Side-chain swaps in a minibinder against a Klebsiella pneumoniae glycosyltransferase

Target, beta-1,6-N-acetylglucosaminyltransferase (possibly a single domain): MKKIFCITCHKISNALSITVEYLSSFSENTILIHVDKKSKIEGFYNLLHFNKDNVVFIPDRIDVTWGTYSQIQASLNLFNKALEYDFDYLFYCQEMISHAYQMNKLMCN

Starting binder, 77 residues: MKKIKLWKEGDRSVAALTDLDTGEVRVVAKDSTDPQDAFSLAIDEAIYLVKNGYRIIEASRDENDDDVIEIKAEPLN

The two are predicted to dock like this:
Amino acid sequence: MKKIFCITCHKISNALSITVEYLSSFSENTILIHVDKKSKIEGFYNLLHFNKDNVVFIPDRIDVTWGTYSQIQASLNLFNKALEYDFDYLFYCQEMISHAYQMNKLMCN
Amino acid sequence: MKKIKLWKEGDRSVAALTDLDTGEVRVVAKDSTDPQDAFSLAIDEAIYLVKNGYRIIEASRDENDDDVIEIKAEPLN
Repeated sequence: MKKIFCITCHKISNALSITVEYLSSFSENTILIHVDKKSKIEGFYNLLHFNKDNVVFIPDRIDVTWGTYSQIQASLNLFNKALEYDFDYLFYCQEMISHAYQMNKLMCN
Repeated sequence: MKKIKLWKEGDRSVAALTDLDTGEVRVVAKDSTDPQDAFSLAIDEAIYLVKNGYRIIEASRDENDDDVIEIKAEPLN
């Protein structure tokens, strides 16, 4: 079953790296990543692009400010990019901070 | 064509998915005005539309109210 995982991020984290590495290990998965325009993209390529056939960074990057419309726009750009692919399932993944442990966690829906 | 509208009603965030051809409306709400909770309502509806063969063609903030967001989508076919 073909699955697309849409991810928004602004920094490299263990949660991001582990999740992308795991999801991209399945050849039927496509991982679409929006990196905040404020971030330097080169570090993301170096760390996350190890399965480059199915990990795709979208070129139209939004300067995202937390709590603003720009978060919605970044997500919509990912969804429109996903439509260029054939898929059975679409997941939207966002990083979540656990207050109890101050840990980041990706939640995919 | 479908439209998602996100707005606030008192202490709640509300999203409405409207079918502009039939007038049918589905409404979802959350007892929170935190931007993340509000945006998740609109994002979830947009994901639903994309999963059901719609393409997002327009997204905007209301000219008179920055808290109002509209998203329009059309069928792929």

The target site comprised helix residues (Tyr69, Gln71, Ile72, Ser75, Leu76, Phe79, Asn80, Leu83), strand residues (Leu90, Tyr92, Gln94) and loop residues (Trp66 to Thr68, Phe87, Asp88). The binder met it mainly through its first helix and its fourth and fifth strands. All structures and changes in binding were computed, not measured. Each swap was made in the binder, on the best design so far, and compared with that design.

Trial 1. The p.Gln36His substitution reduced predicted affinity. Gln36, early in the binder's helix, had rested against target Trp66 and hydrogen-bonded to target Gln71. The variant could not be placed reliably on the target. A rigid imidazole ring may have fitted poorly where a flexible chain had been.

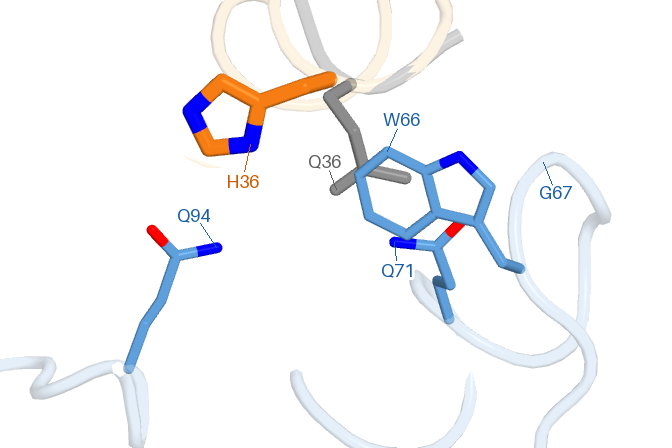
The p.Gln36His swap near target Trp66 and Gln71, with the old side chain gray, the new one orange and target residues blue. In every panel, a dashed line is a polar contact in that particular model; a bond that most other predictions lack is treated as absent in the text.

Trial 2. For p.Gln36Ala, the prediction was a probable impairment. No dependable binding arrangement emerged. Alanine's methyl group was presumably too short to fill the space that glutamine had occupied beside target Trp66 and Gln71.

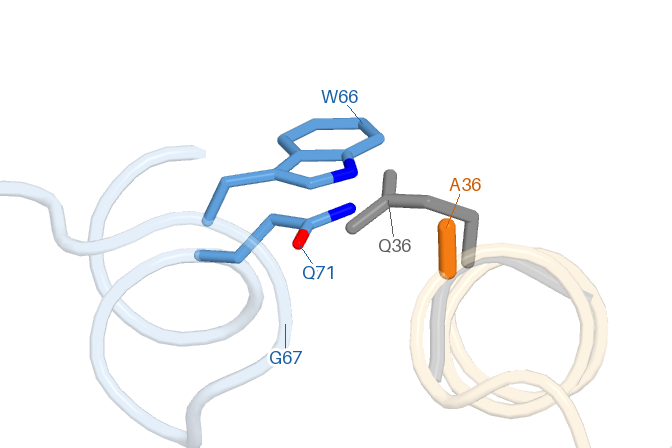
The p.Gln36Ala swap with target Trp66, Gly67 and Gln71.

Trial 3. For the p.Val50Ile variant, computed affinity declined sharply. Val50, late in the binder's helix, had nestled against target Leu83 and Leu90. Isoleucine kept the hydrophobic character, yet the modelled complex became uncertain, suggesting little room for an extra carbon.

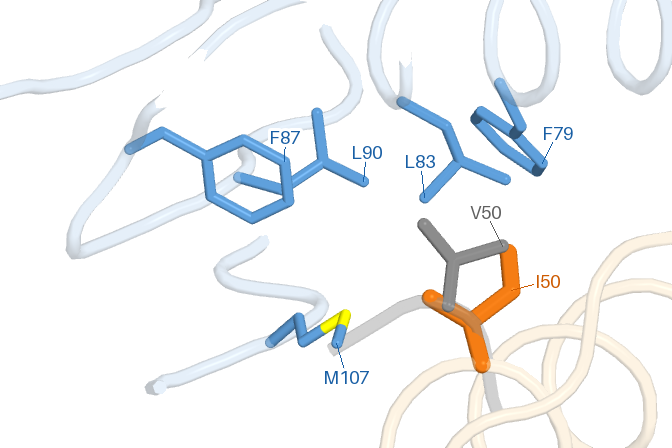
The p.Val50Ile swap with target Phe79, Leu83, Phe87 and Leu90.

Trial 4. After p.Val50Thr, the binder was predicted to bind much more loosely, and its position was unresolved. Threonine has nearly valine's shape but carries a hydroxyl, which target Leu83 and Leu90 could not pair with their side chains. Position 50 thus appeared sensitive to both size and polarity.

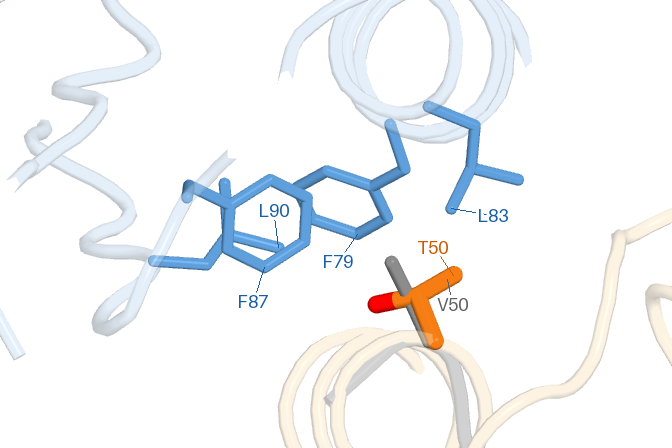
The p.Val50Thr variant laid onto the earlier design's pose, with target Phe79, Leu83, Phe87 and Leu90.

Trial 5. The p.Arg55Ile substitution greatly reduced predicted affinity. Arg55, in the binder's fourth strand, had lain against target Leu83. Isoleucine might have seemed a natural partner for leucine, but it gave no trustworthy complex. Arginine's long, unbranched chain or its charge may have mattered more than hydrophobicity.

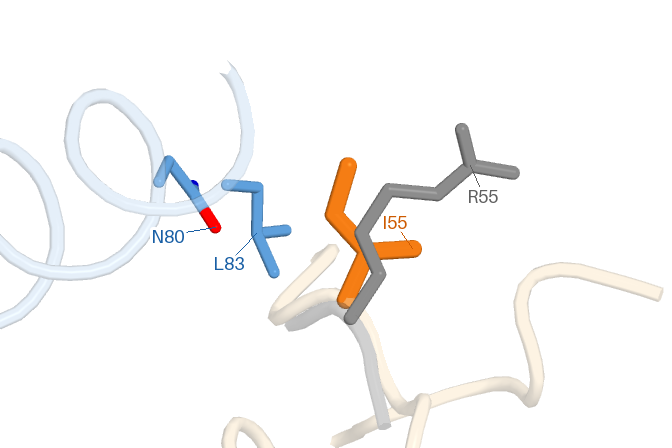
The p.Arg55Ile swap with target Asn80 and Leu83.

Trial 6. For p.Arg55His, the prediction was a probable severe impairment, again without a settled placement. Histidine is shorter than arginine and mostly uncharged, and its ring perhaps could not lie along target Leu83 in the same way.

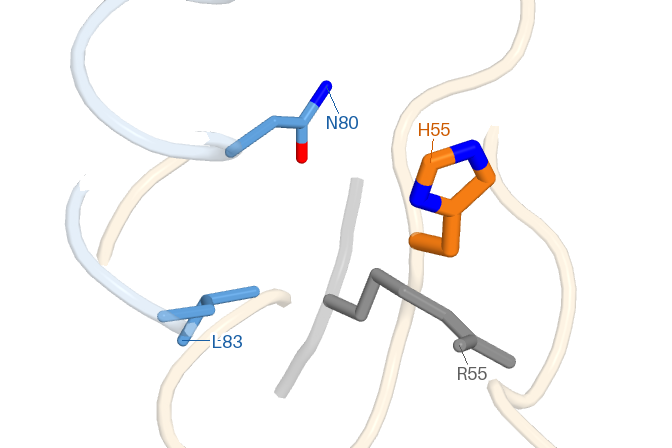
The p.Arg55His swap with target Asn80 and Leu83.

Trial 7. For the p.Arg61Leu variant, computed affinity held steady. Arg61, further along the binder's fourth strand, had leaned on target Tyr69, and leucine did likewise. An aliphatic surface seemed sufficient against this ring. The swap was not kept.

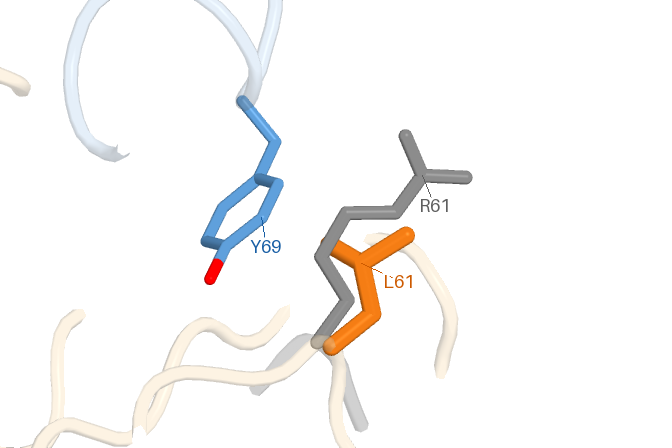
The p.Arg61Leu swap with target Tyr69.

Trial 8. After p.Arg55Gly, the binder was expected to bind far more loosely, and no convincing complex was found. Glycine left no side chain to meet target Leu83, and its flexibility may also have unsettled the binder's strand.

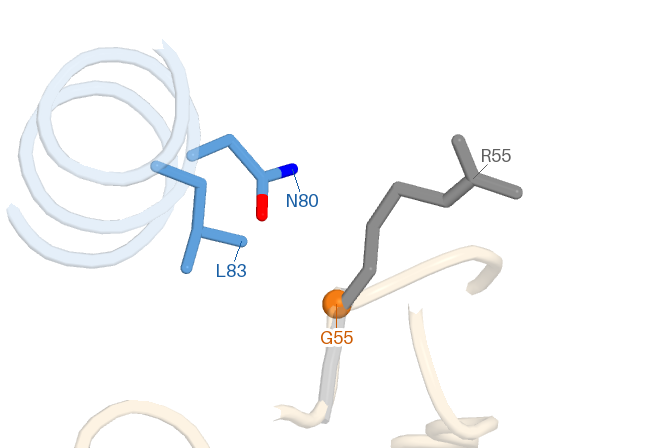
The p.Arg55Gly variant laid onto the earlier design's pose, with target Asn80 and Leu83.

Trial 9. The p.Gln36Glu substitution was neutral with respect to predicted affinity and was not kept. Glutamate lost the hydrogen bond to target Gln71 and only grazed target Trp66 and Met96. That bond therefore seemed dispensable. A glutamine-like shape may have counted for more, although the contacts did not explain why glutamate fared better than histidine or alanine.

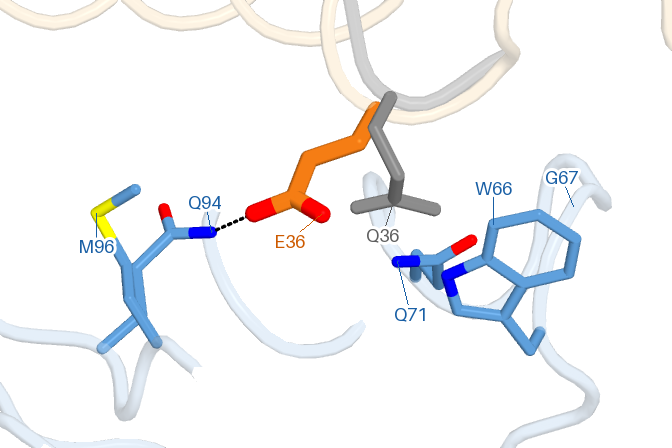
The p.Gln36Glu swap with target Trp66, Gln71 and Met96.

Trial 10. For p.Ile43Lys, the prediction was probably no net change. Ile43, midway along the binder's helix, had sat against target Ile72, Phe79 and Tyr92. Lysine retained those partners and also reached target Ser75. Binder Asp44 gained a hydrogen bond to Tyr92, and binder Ile47 met target Leu90. The site apparently tolerated a flexible, charged residue, but the swap was not kept.

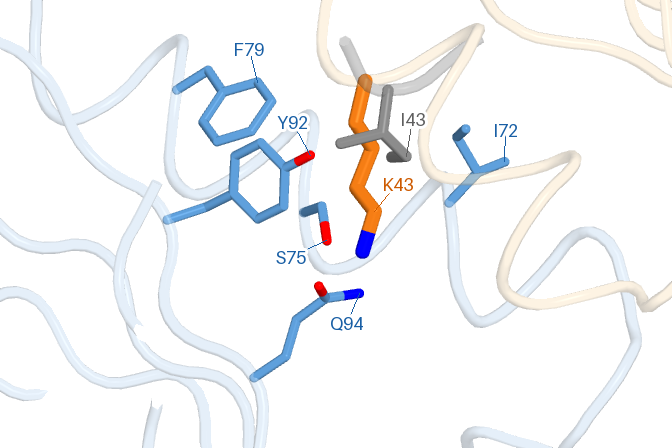
The p.Ile43Lys swap with target Ile72, Ser75, Phe79 and Tyr92.

Trial 11. For the p.Ile43Phe variant, computed affinity declined steeply, and the binder's placement became doubtful. Target Phe79 and Tyr92 offered aromatic partners, but a bulky, rigid ring may not have fitted the space that isoleucine had filled.

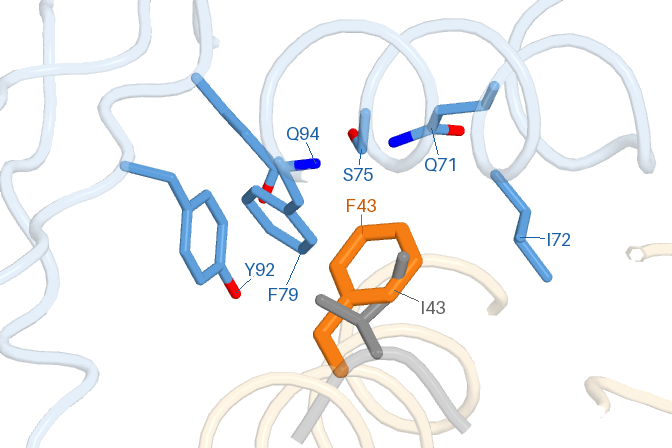
The p.Ile43Phe swap with target Ile72, Ser75, Phe79 and Tyr92.

Trial 12. After p.Ile43Asp, the binder was predicted to bind much more tightly. Aspartate gave up isoleucine's contact with target Ile72, stayed against Phe79 and Tyr92, and hydrogen-bonded to target Ser75. Binder Ile47 gained contact with target Leu90, and binder Val50 with Phe79. Binder Ile56 stopped packing against target Asn80, as did binder Ile69 against Ile72. A short carboxylate probably satisfied the serine hydroxyl within this largely hydrophobic patch while letting the helix settle. The variant became the best design so far.

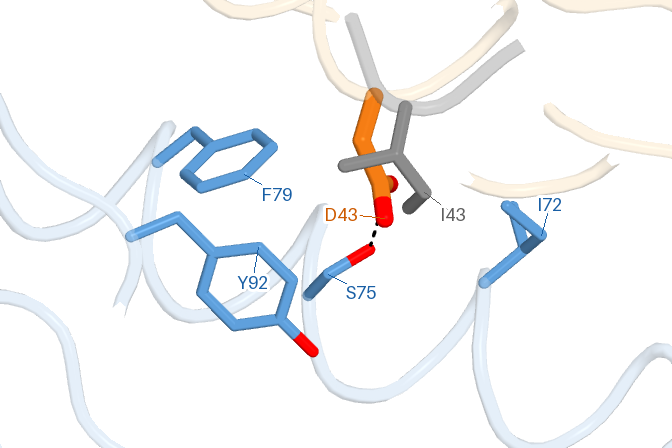
The p.Ile43Asp swap with target Ile72, Ser75, Phe79 and Tyr92.

Trial 13. The p.Tyr54Lys substitution, made on the Asp43 design, greatly reduced predicted affinity and left no reliable complex. Tyr54, in the binder's fourth strand, had only brushed target Leu83, too little to explain the loss. Its ring may instead have supported the binder's own fold.

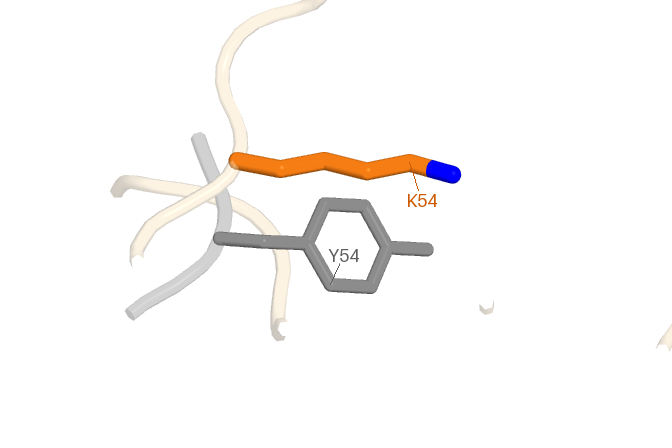
The p.Tyr54Lys swap, with no target residue close enough to be drawn.

Trial 14. For p.Arg55Asn, the prediction was a probable severe impairment, with the binding arrangement undetermined. Asparagine, short and neutral, presumably could not reproduce arginine's fit against target Leu83. Even with binder Asp43 present, position 55 remained sensitive.

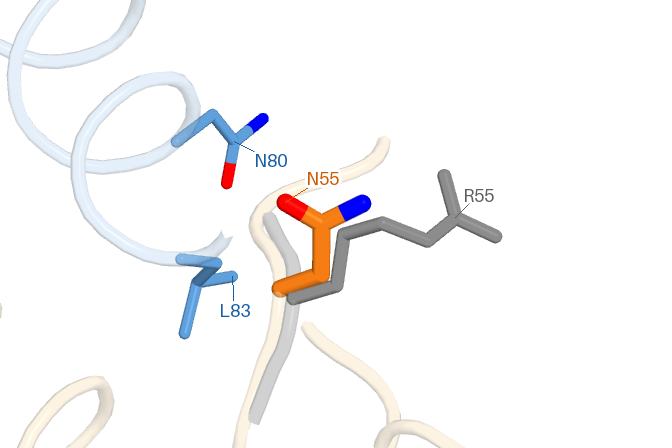
The p.Arg55Asn variant laid onto the earlier design's pose, with target Asn80 and Leu83.

Trial 15. For the p.Tyr54Ser variant, computed affinity declined heavily, and no credible placement was obtained. Serine kept a hydroxyl but, like lysine, lacked the ring. This was consistent with a structural role for tyrosine, given its marginal contact with target Leu83.

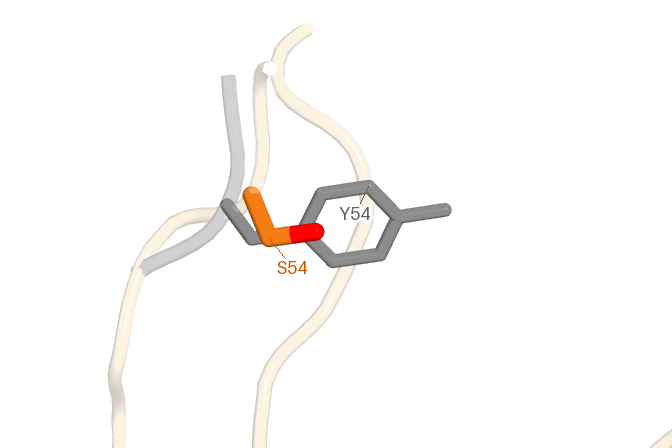
The p.Tyr54Ser variant laid onto the earlier design's pose, with no target residue close enough to be drawn.

Trial 16. After p.Arg61Lys, the binder was expected to bind more tightly. Lysine rested on target Tyr69 as arginine had. The new contacts came from binder Asp66, in a loop, which now touched target Thr68 and Tyr69 and hydrogen-bonded to the Tyr69 backbone. Lysine's smaller charged tip may have helped that loop approach, a benefit not seen with uncharged leucine on the earlier design. The swap was kept.

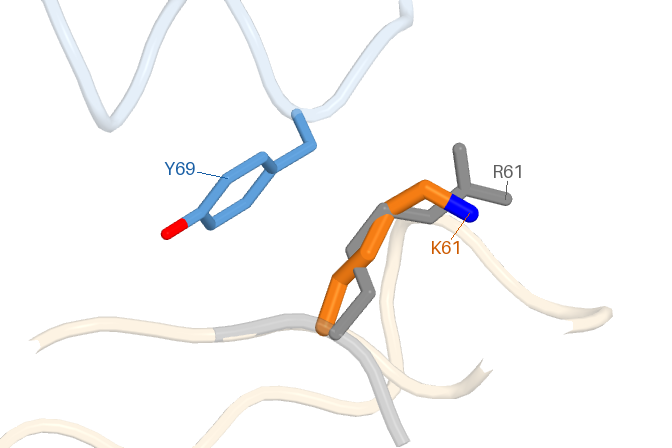
The p.Arg61Lys swap with target Tyr69.

The best design overall carried p.Ile43Asp + p.Arg61Lys. It had a confidently modelled interface and was predicted to bind far better than the starting binder.

Final binder: MKKIKLWKEGDRSVAALTDLDTGEVRVVAKDSTDPQDAFSLADDEAIYLVKNGYRIIEASKDENDDDVIEIKAEPLN

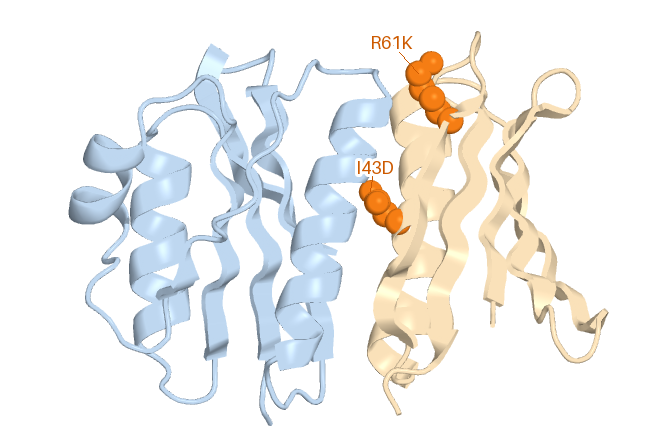
The whole final complex, with the target pale blue, the binder pale orange and the side chains that differ from the start as orange spheres.

The predictions favored a binder helix that covered the target's hydrophobic surface while supplying a short hydrogen-bond acceptor, Asp43, to target Ser75. Binder Phe39 lay over target Gly67, Thr68, Gln71 and Ile72, while binder Ala46, Ile47 and Val50 together covered target Phe79, Leu83 and Leu90. Of these, only position 50 was varied, and it favored small, nonpolar valine. Position 36 accepted glutamine or glutamate.

The binder's fourth strand contributed backbone hydrogen bonds, from Ile56 to target Asn80 and from Ala59 and Ser60 to target Tyr69. Here the predictions favored aromatic Tyr54, long and basic Arg55 against target Leu83, and Lys61 against Tyr69, with binder Asp66 reaching that tyrosine's backbone. They disfavored histidine or alanine at binder position 36, a bulky ring at 43, a larger or polar residue at 50, loss of the ring at 54, and every shorter residue tried at 55.